The binder covers a patch of an Actinomycetota thioredoxin where an exposed tryptophan, beside the active-site cysteines, meets loops whose backbones are open to hydrogen bonding.

Target: MQAVTDAEFPTTVLGSDKPVLVDFWAEWCGPCRQVSPILEEIAAEYGDKITIVKMNVDENPQTPASYRVTSIPTLNVYQNGEIVQSIIGAKPKSLLLKELDAFVS

Starting nanobody: QGQLVESGGGLVQPGGSLRLSCADAGSGFSLSDMAWYRQAPGKERELVARIDIYGSADYADFVKGRFTISRDNAKSTLYLQMNSLKPEDTAMYYCARLDQTPTGVQYYWGQGTRVTVSA

Folding the sequences together gives this model.
């Protein structure tokens, strides 16, 4: 899964032709590690419809602050340069797919 | 809430020592993981040390042997003892409170205290 920095965020996420799900995470976050393999599965299955990237909040403080990310994991979906969905906390695959239905179906 | 207040920063010569403190005016300090982060000018913020509720500490590779994180739950205070300081340790140092939830981790940040290491 591609890592994105504060510097890359405007072009890679906001400038994308497809919806982009950004996983805000940190190394020491247990629930973040639990959700990561689920996101890898979704990226493999739906990569033609949605792009999935990750952003380490310990290394990239500006973007999480600007979108008021105060807990992790936070999964934000961006489309046409705007945030269109925010999913807070680790969730099972079936629930994530239901919340992402508009983008993957 | 601005509940975390760092102190103890300042100007120090290379090889010197400083002790940073972070007072938590909120409740439940003993139930939260705590950490120190730093951000040097023009650099990304990086973890320095983390200490869990059991007192177990983890350190970034660049710290090894020079800094010690500790906590005093009775005083609701986090500490960072910084020894053998180098110019590359010059940064803004931030205290963070890391509240565990069943599905994630909630961050709370202090305002930071500046450390400058120069001859």
């Amino acid at each position: 899964m591609q890592a994105v920095t504060d510097a890359e965020f405007p072009t890679t996420v906001l400038g994308s032709d497809k919806p982009v799900l950004v996983d805000f995470w940190a190394e020491w976050c247990g629930p973040c590690r639990q959700v990561s393999p689920i996101l890898e599965e979704i990226a493999a299955e739906y990569g033609d419809k949605i792009t999935i990237v990750k952003m380490n909040v310990d290394e990239n403080p500006q973007t999480p602050a600007s979108y008021r990310v105060t807990s992790i994991p936070t999964l934000n979906v961006y489309q046409n340069g705007e945030i269109v969905q925010s999913i807070i906390g680790a969730k099972p695959k079936s629930l994530l797919l239901k919340e992402l239905d508009a983008f993957v179906s | 809430q601005g509940q975390l207040v760092e102190s103890g920063g300042g100007l120090v010569q290379p090889g010197g020592s400083l002790r940073l403190s972070c007072a938590d005016a909120g409740s439940g300090f003993s139930l939260s993981d705590m950490a120190w982060y730093r951000q040097a000018p023009g650099k990304e913020r990086e973890l320095v040390a983390r200490i869990d509720i059991y007192g177990s500490a983890d350190y970034a590779d660049f710290v090894k042997g020079r800094f010690t994180i500790s906590r005093d739950n009775a005083k609701s205070t986090l500490y960072l003892q910084m020894n053998s300081l180098k110019p590359e340790d010059t940064a803004m140092y931030y205290c963070a409170r890391l509240d565990q939830t069943p599905t994630g981790v909630q961050y709370y940040w202090g305002q930071g205290t500046r450390v400058t290491v120069s001859a």

Residues are numbered sequentially along each chain, not by an antibody scheme. Every verdict on binding is a prediction from a modelled interface, so structures and outcomes alike are computed rather than measured. Each candidate is made from, and compared with, the template: the best design so far.

## Candidate 1: P102S

If we introduce P102S in CDR3, should we expect the binder to improve?

Result: No, expect no meaningful change. Proline and serine both only graze target P31, and the proline ring appears dispensable here.

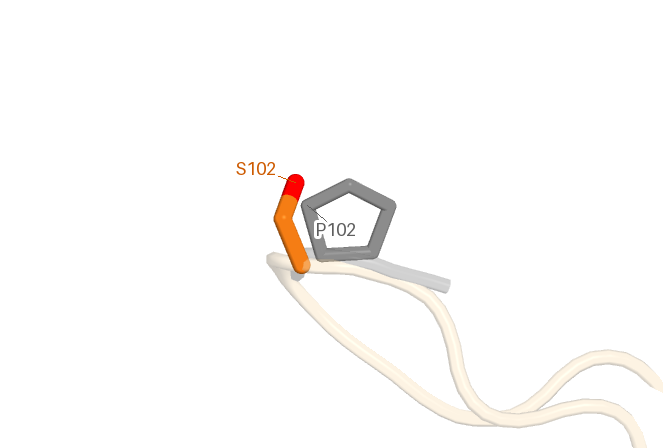
P102S, with no target residue near enough to draw; close-ups show old side chains gray, new ones orange and target residues blue. In every panel, a dashed line is a polar contact in that particular model; the text follows the consensus of the predictions, so the two can differ.

## Candidate 2: L98V

Does L98V in CDR3 make this a weaker binder?

Result: Yes, it is predicted to be weaker. Leucine rests against target W28, while the valine variant has no reliable placement. Valine is one carbon shorter and may not reach the ring.

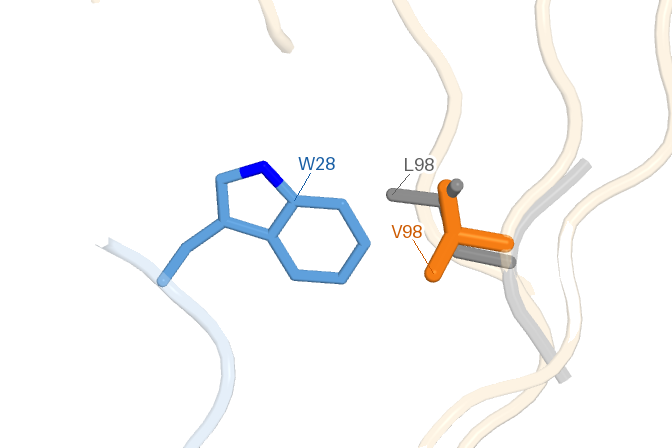
L98V beside target W28.

## Candidate 3: Y107R

What is the call on Y107R in CDR3: keep, cut, or indifferent?

Result: Cut; predicted binding worsens sharply. Tyrosine lies against target W28, V57 and I72, and its backbone hydrogen-bonds to that of target T70. With arginine the pose is uncertain, plausibly because a charge suits this nonpolar patch poorly.

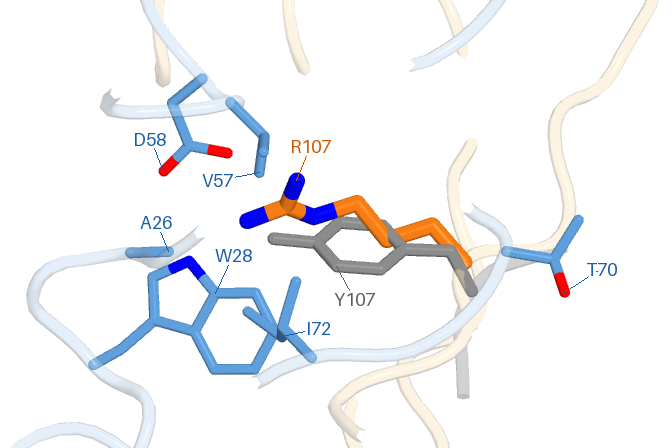
Y107R laid onto the template's pose, near target W28, V57 and I72.

## Candidate 4: Y107V

What would you expect from Y107V at the same position?

Result: Expect roughly unchanged binding. Valine gives up the ring's packing but retains the backbone bond to target T70. A smaller nonpolar residue apparently suffices, though the template keeps tyrosine.

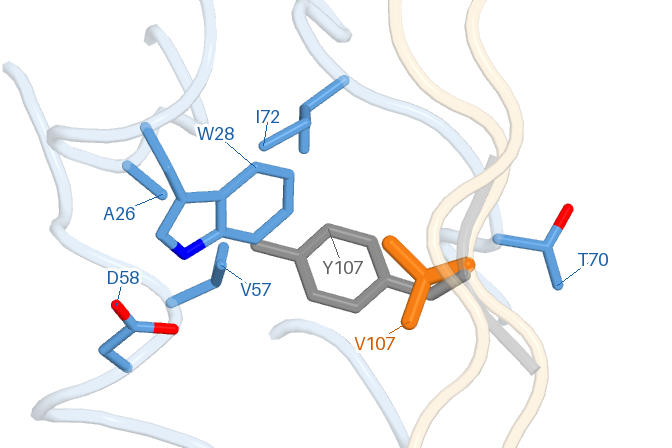
Y107V near target W28, V57, T70 and I72.

## Candidate 5: Y107S

Should Y107S be considered a downgrade from the template?

Result: Yes, a predicted downgrade. No dependable pose emerges to replace tyrosine's contacts. Since valine is tolerated, serine's polarity beside target W28 and I72 is a likelier cause than the missing ring.

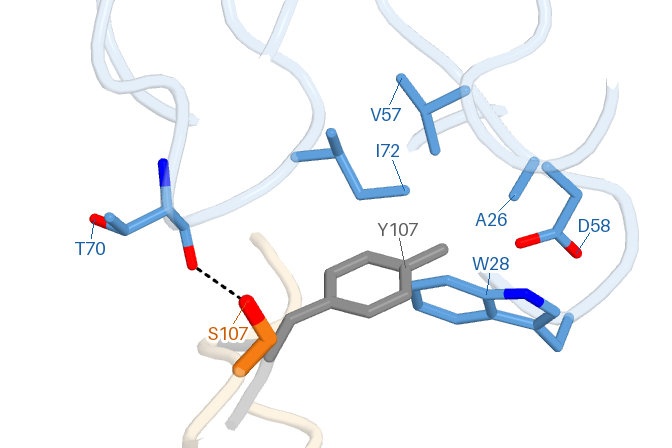
Y107S near target W28, V57, T70 and I72.

## Candidate 6: R50K

If we introduce R50K in CDR2, should binding improve?

Result: No, expect about the same. Arginine packs against target W28, which lysine only brushes. Meanwhile, binder Y107 gains contact with target S71 and a hydrogen bond to the backbone of target V69, perhaps offsetting the loss.

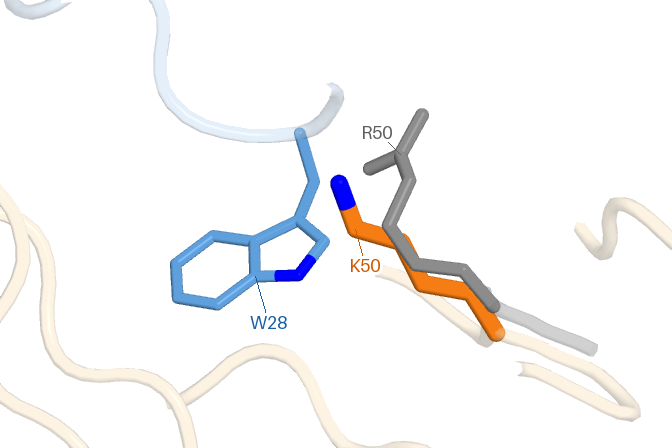
R50K beside target W28.

## Candidate 7: R50E

Does R50E weaken the binder?

Result: Yes, predicted binding is far weaker. Arginine's contact with target W28 gives way to an unresolved pose. Given lysine's result, charge may matter: an electron-rich indole ring generally favors cations over carboxylates.

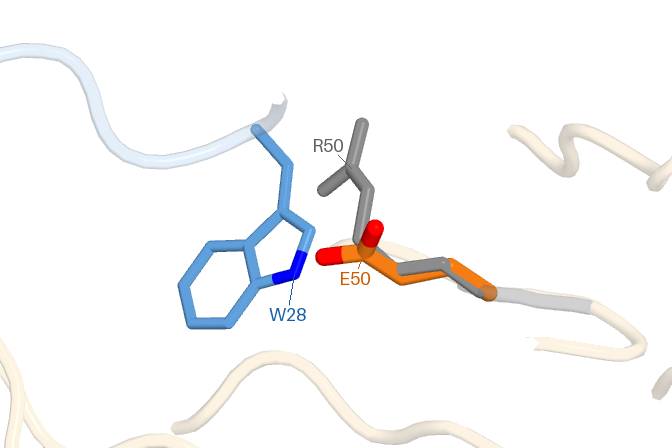
R50E laid onto the template's pose, beside target W28.

## Candidate 8: V105I, Q106L, Y107N

Keep, cut, or indifferent: V105I, Q106L and Y107N together in CDR3?

Result: Cut; modelled binding falls steeply. In the template, V105 touches target W28 and C29 and pairs backbones with target I72, Q106 hydrogen-bonds to target T70, and Y107 covers the nonpolar patch. The variant cannot be placed reliably. Leucine lacks glutamine's amide and asparagine adds polarity, but no single replacement can be blamed.

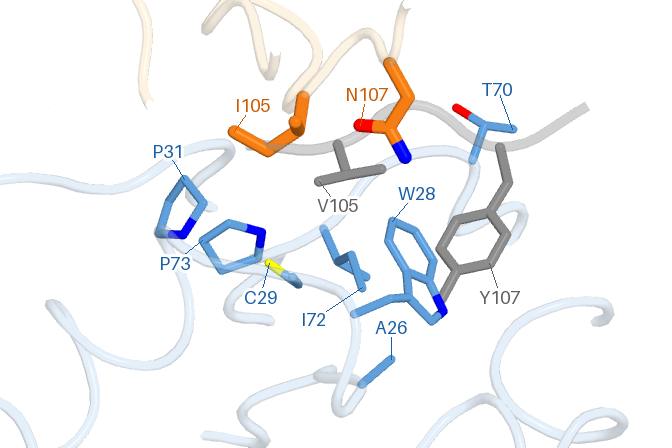
V105I and Y107N near target W28, C29, T70 and I72.

## Candidate 9: T103V

What would you expect if T103V were applied to CDR3?

Result: Expect little change in binding. Similar in shape to threonine, valine preserves both the contact with target G89 and the backbone bond to target A90. The hydroxyl seems unnecessary.

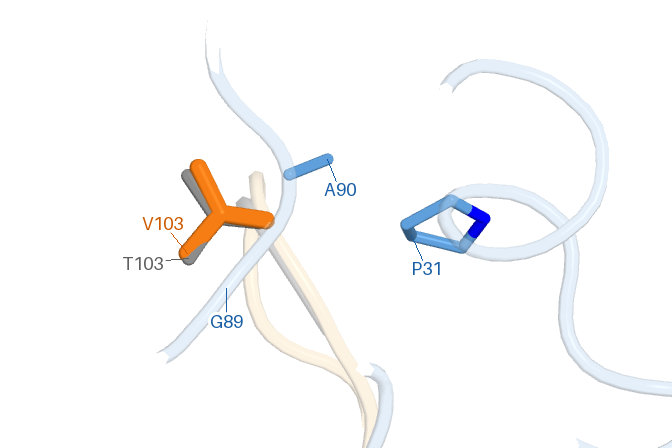
T103V near target P31, G89 and A90.

## Candidate 10: T103S, Q106L, Y107N

Is the combination of T103S, Q106L and Y107N a downgrade?

Result: Yes, a large predicted downgrade. The original CDR3 residues span the site from target A90 to W28, whereas the variant finds no convincing pose. Sharing Q106L and Y107N with candidate 8 casts suspicion on that pair without isolating either.

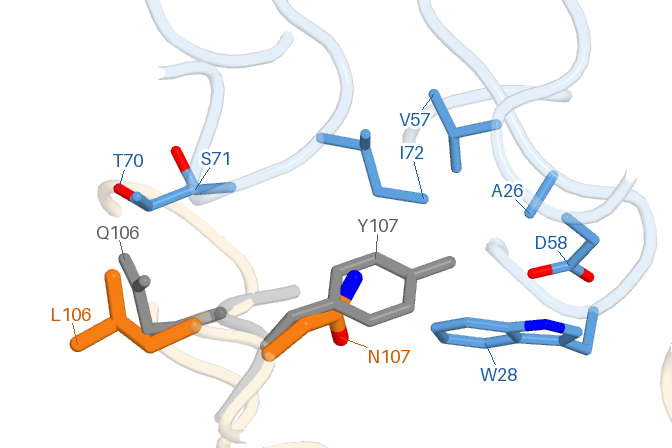
Y107N and Q106L laid onto the template's pose, near target W28, T70, S71 and I72.

## Candidate 11: Q100E

If we introduce Q100E in CDR3, should we expect improvement?

Result: Yes, improvement is expected, and this becomes the template. Glutamine has no stable target contact, while glutamate settles against target P31. The added packing may help, though the contacts do not explain why the charge favors it.

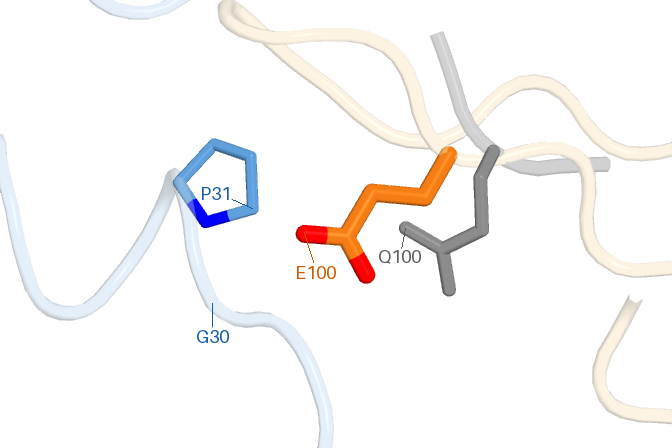
Q100E near target G30 and P31.

## Candidate 12: T103W

Does T103W make the template a weaker binder?

Result: No, predicted binding is essentially unchanged. Tryptophan, like threonine, bonds through its backbone to target A90. Together with valine's result, this suggests that the main chain does the work here.

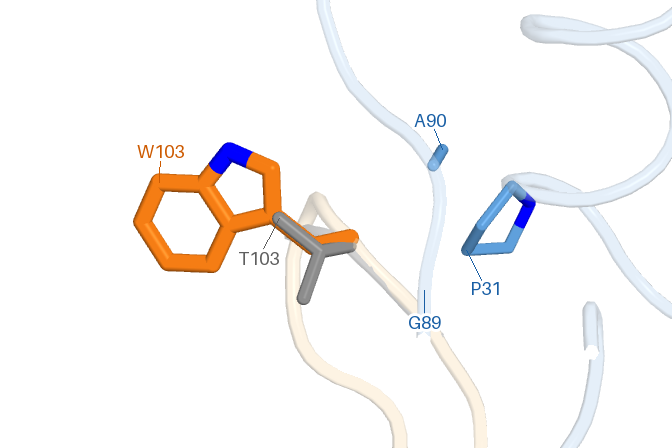
T103W near target P31, G89 and A90.

## Candidate 13: S56D, P102G, G104L

What is the call on S56D in CDR2 with P102G and G104L in CDR3?

Result: Cut; computed binding is much worse. In the template, S56 has no lasting target contact, P102 skims target P31 and Q34, and G104 skims target P31, I72 and P73. The variant's placement is uncertain. Glycine might loosen the loop, or leucine crowd the target, but the three effects cannot be separated.

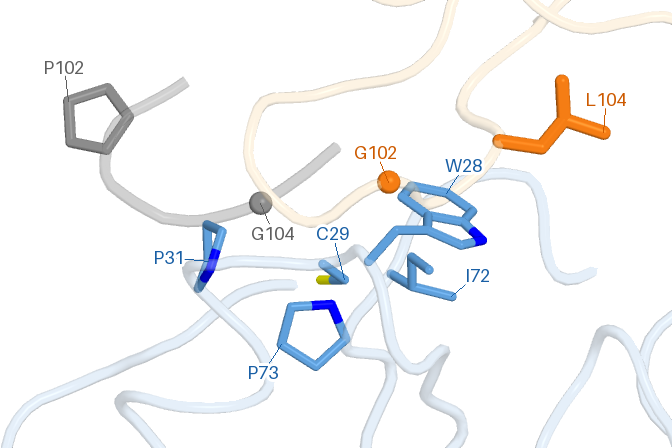
G104L and P102G laid onto the template's pose, near target P31, I72 and P73.

## Candidate 14: G104D

What would you expect from G104D alone?

Result: Expect stronger binding, probably; the template now carries Q100E and G104D. Where glycine only skims the surface, aspartate lies against target S71 and hydrogen-bonds to it. This seems to outweigh the loss of binder Q106's bond to the backbone of target T70.

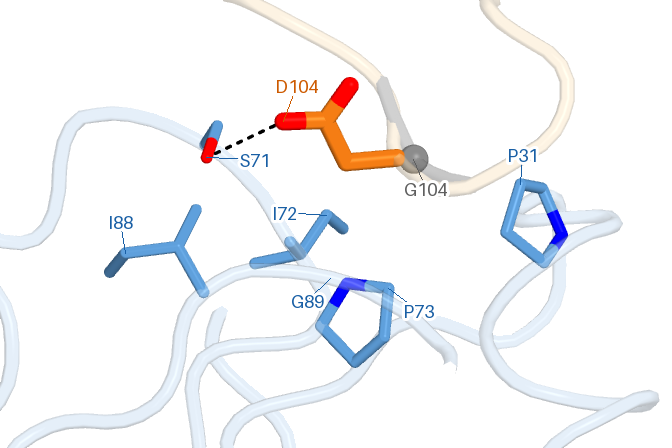
G104D near target S71, I72 and P73.

## Candidate 15: D104P

Should D104P count as a downgrade from this template?

Result: Yes, a severe one is predicted. Proline cannot reproduce aspartate's hydrogen bond to target S71, and no trustworthy pose is found. Because glycine also lacks that bond, proline's constraint on the backbone may add to the damage.

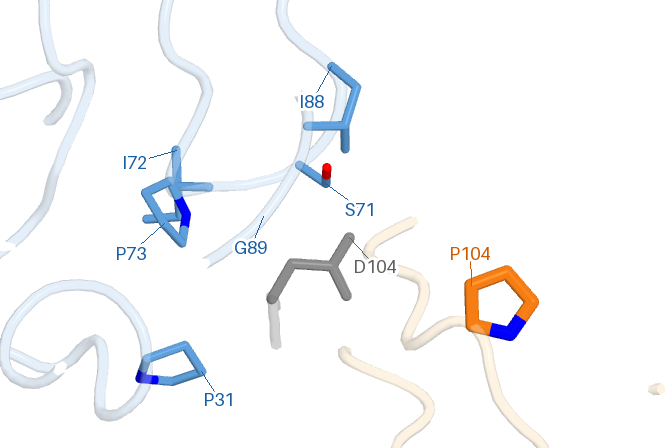
D104P laid onto the template's pose, near target S71, I72 and P73.

## Candidate 16: S30R

If we introduce S30R in CDR1, should the binder improve?

Result: No, expect a decline. Neither serine nor arginine touches the target consistently, so the contacts leave this unexplained.

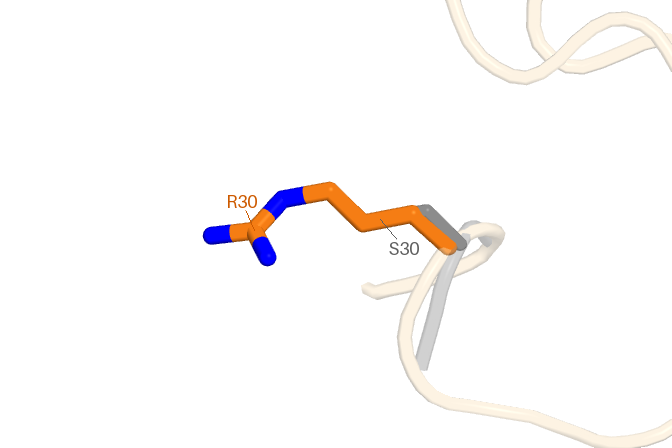
S30R, with no target residue near enough to draw.

## Candidate 17: L31K, D33Q, P102S

Do L31K and D33Q in CDR1, with P102S in CDR3, weaken the binder?

Result: No, predicted binding is stronger, and all three are kept. Binder Q33 hydrogen-bonds to the backbone of target W28, where aspartate makes no regular contact. Binder position 31 still has no steady partner, and S102 grazes target P31 and Q34 as proline does. Glutamine's longer reach and amide offer a plausible explanation, and P102S alone is neutral in candidate 1, but no variant isolates D33Q.

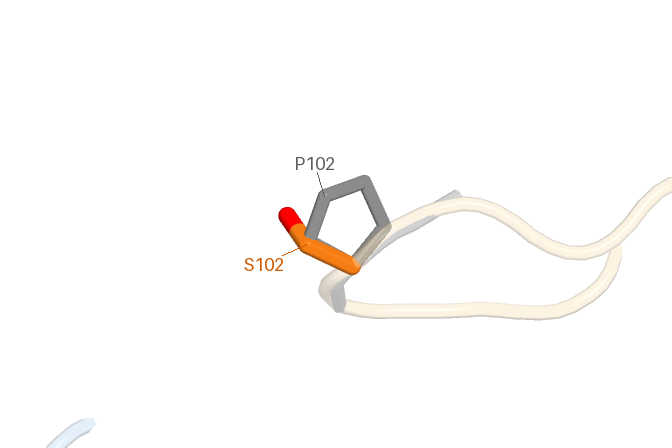
P102S, one of this candidate's replacements, with no target residue near enough to draw.

## What the target favors

Candidate 17 is the best design overall. It carries L31K, D33Q, Q100E, P102S and G104D, has a confidently modelled interface, and is predicted to bind far better than the start.

Final design: QGQLVESGGGLVQPGGSLRLSCADAGSGFSKSQMAWYRQAPGKERELVARIDIYGSADYADFVKGRFTISRDNAKSTLYLQMNSLKPEDTAMYYCARLDETSTDVQYYWGQGTRVTVSA

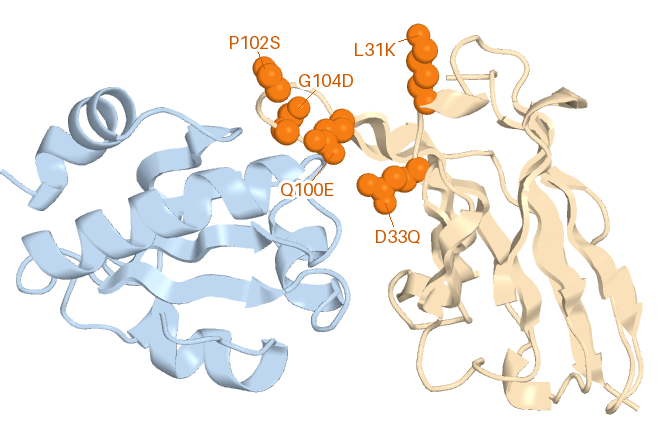
The final complex, with the target pale blue, the binder pale orange and side chains that differ from the start as orange spheres.

The predictions favor an interface carried mainly by CDR3, with binder T103 and V105 pairing backbones with target A90 and I72. Target W28 is surrounded by binder R50, L98, V105 and Y107. At the edge, framework E44 meets target P61, Q62 and A65, and framework L47 meets target D58.

On the binder, the preferred side chains are a cation at 50, leucine over valine at 98, and tyrosine or valine at 107, while 103 accepts threonine, valine or tryptophan. Predicted gains come from glutamate at 100 against target P31, aspartate at 104 bonding to target S71, and possibly glutamine at 33 reaching the backbone of target W28.

The predictions argue against glutamate at binder position 50, arginine or serine at 107, proline at 104 and arginine at 30. They also disfavor the combinations containing Q106L with Y107N, and S56D with P102G and G104L, although those replacements are untested singly.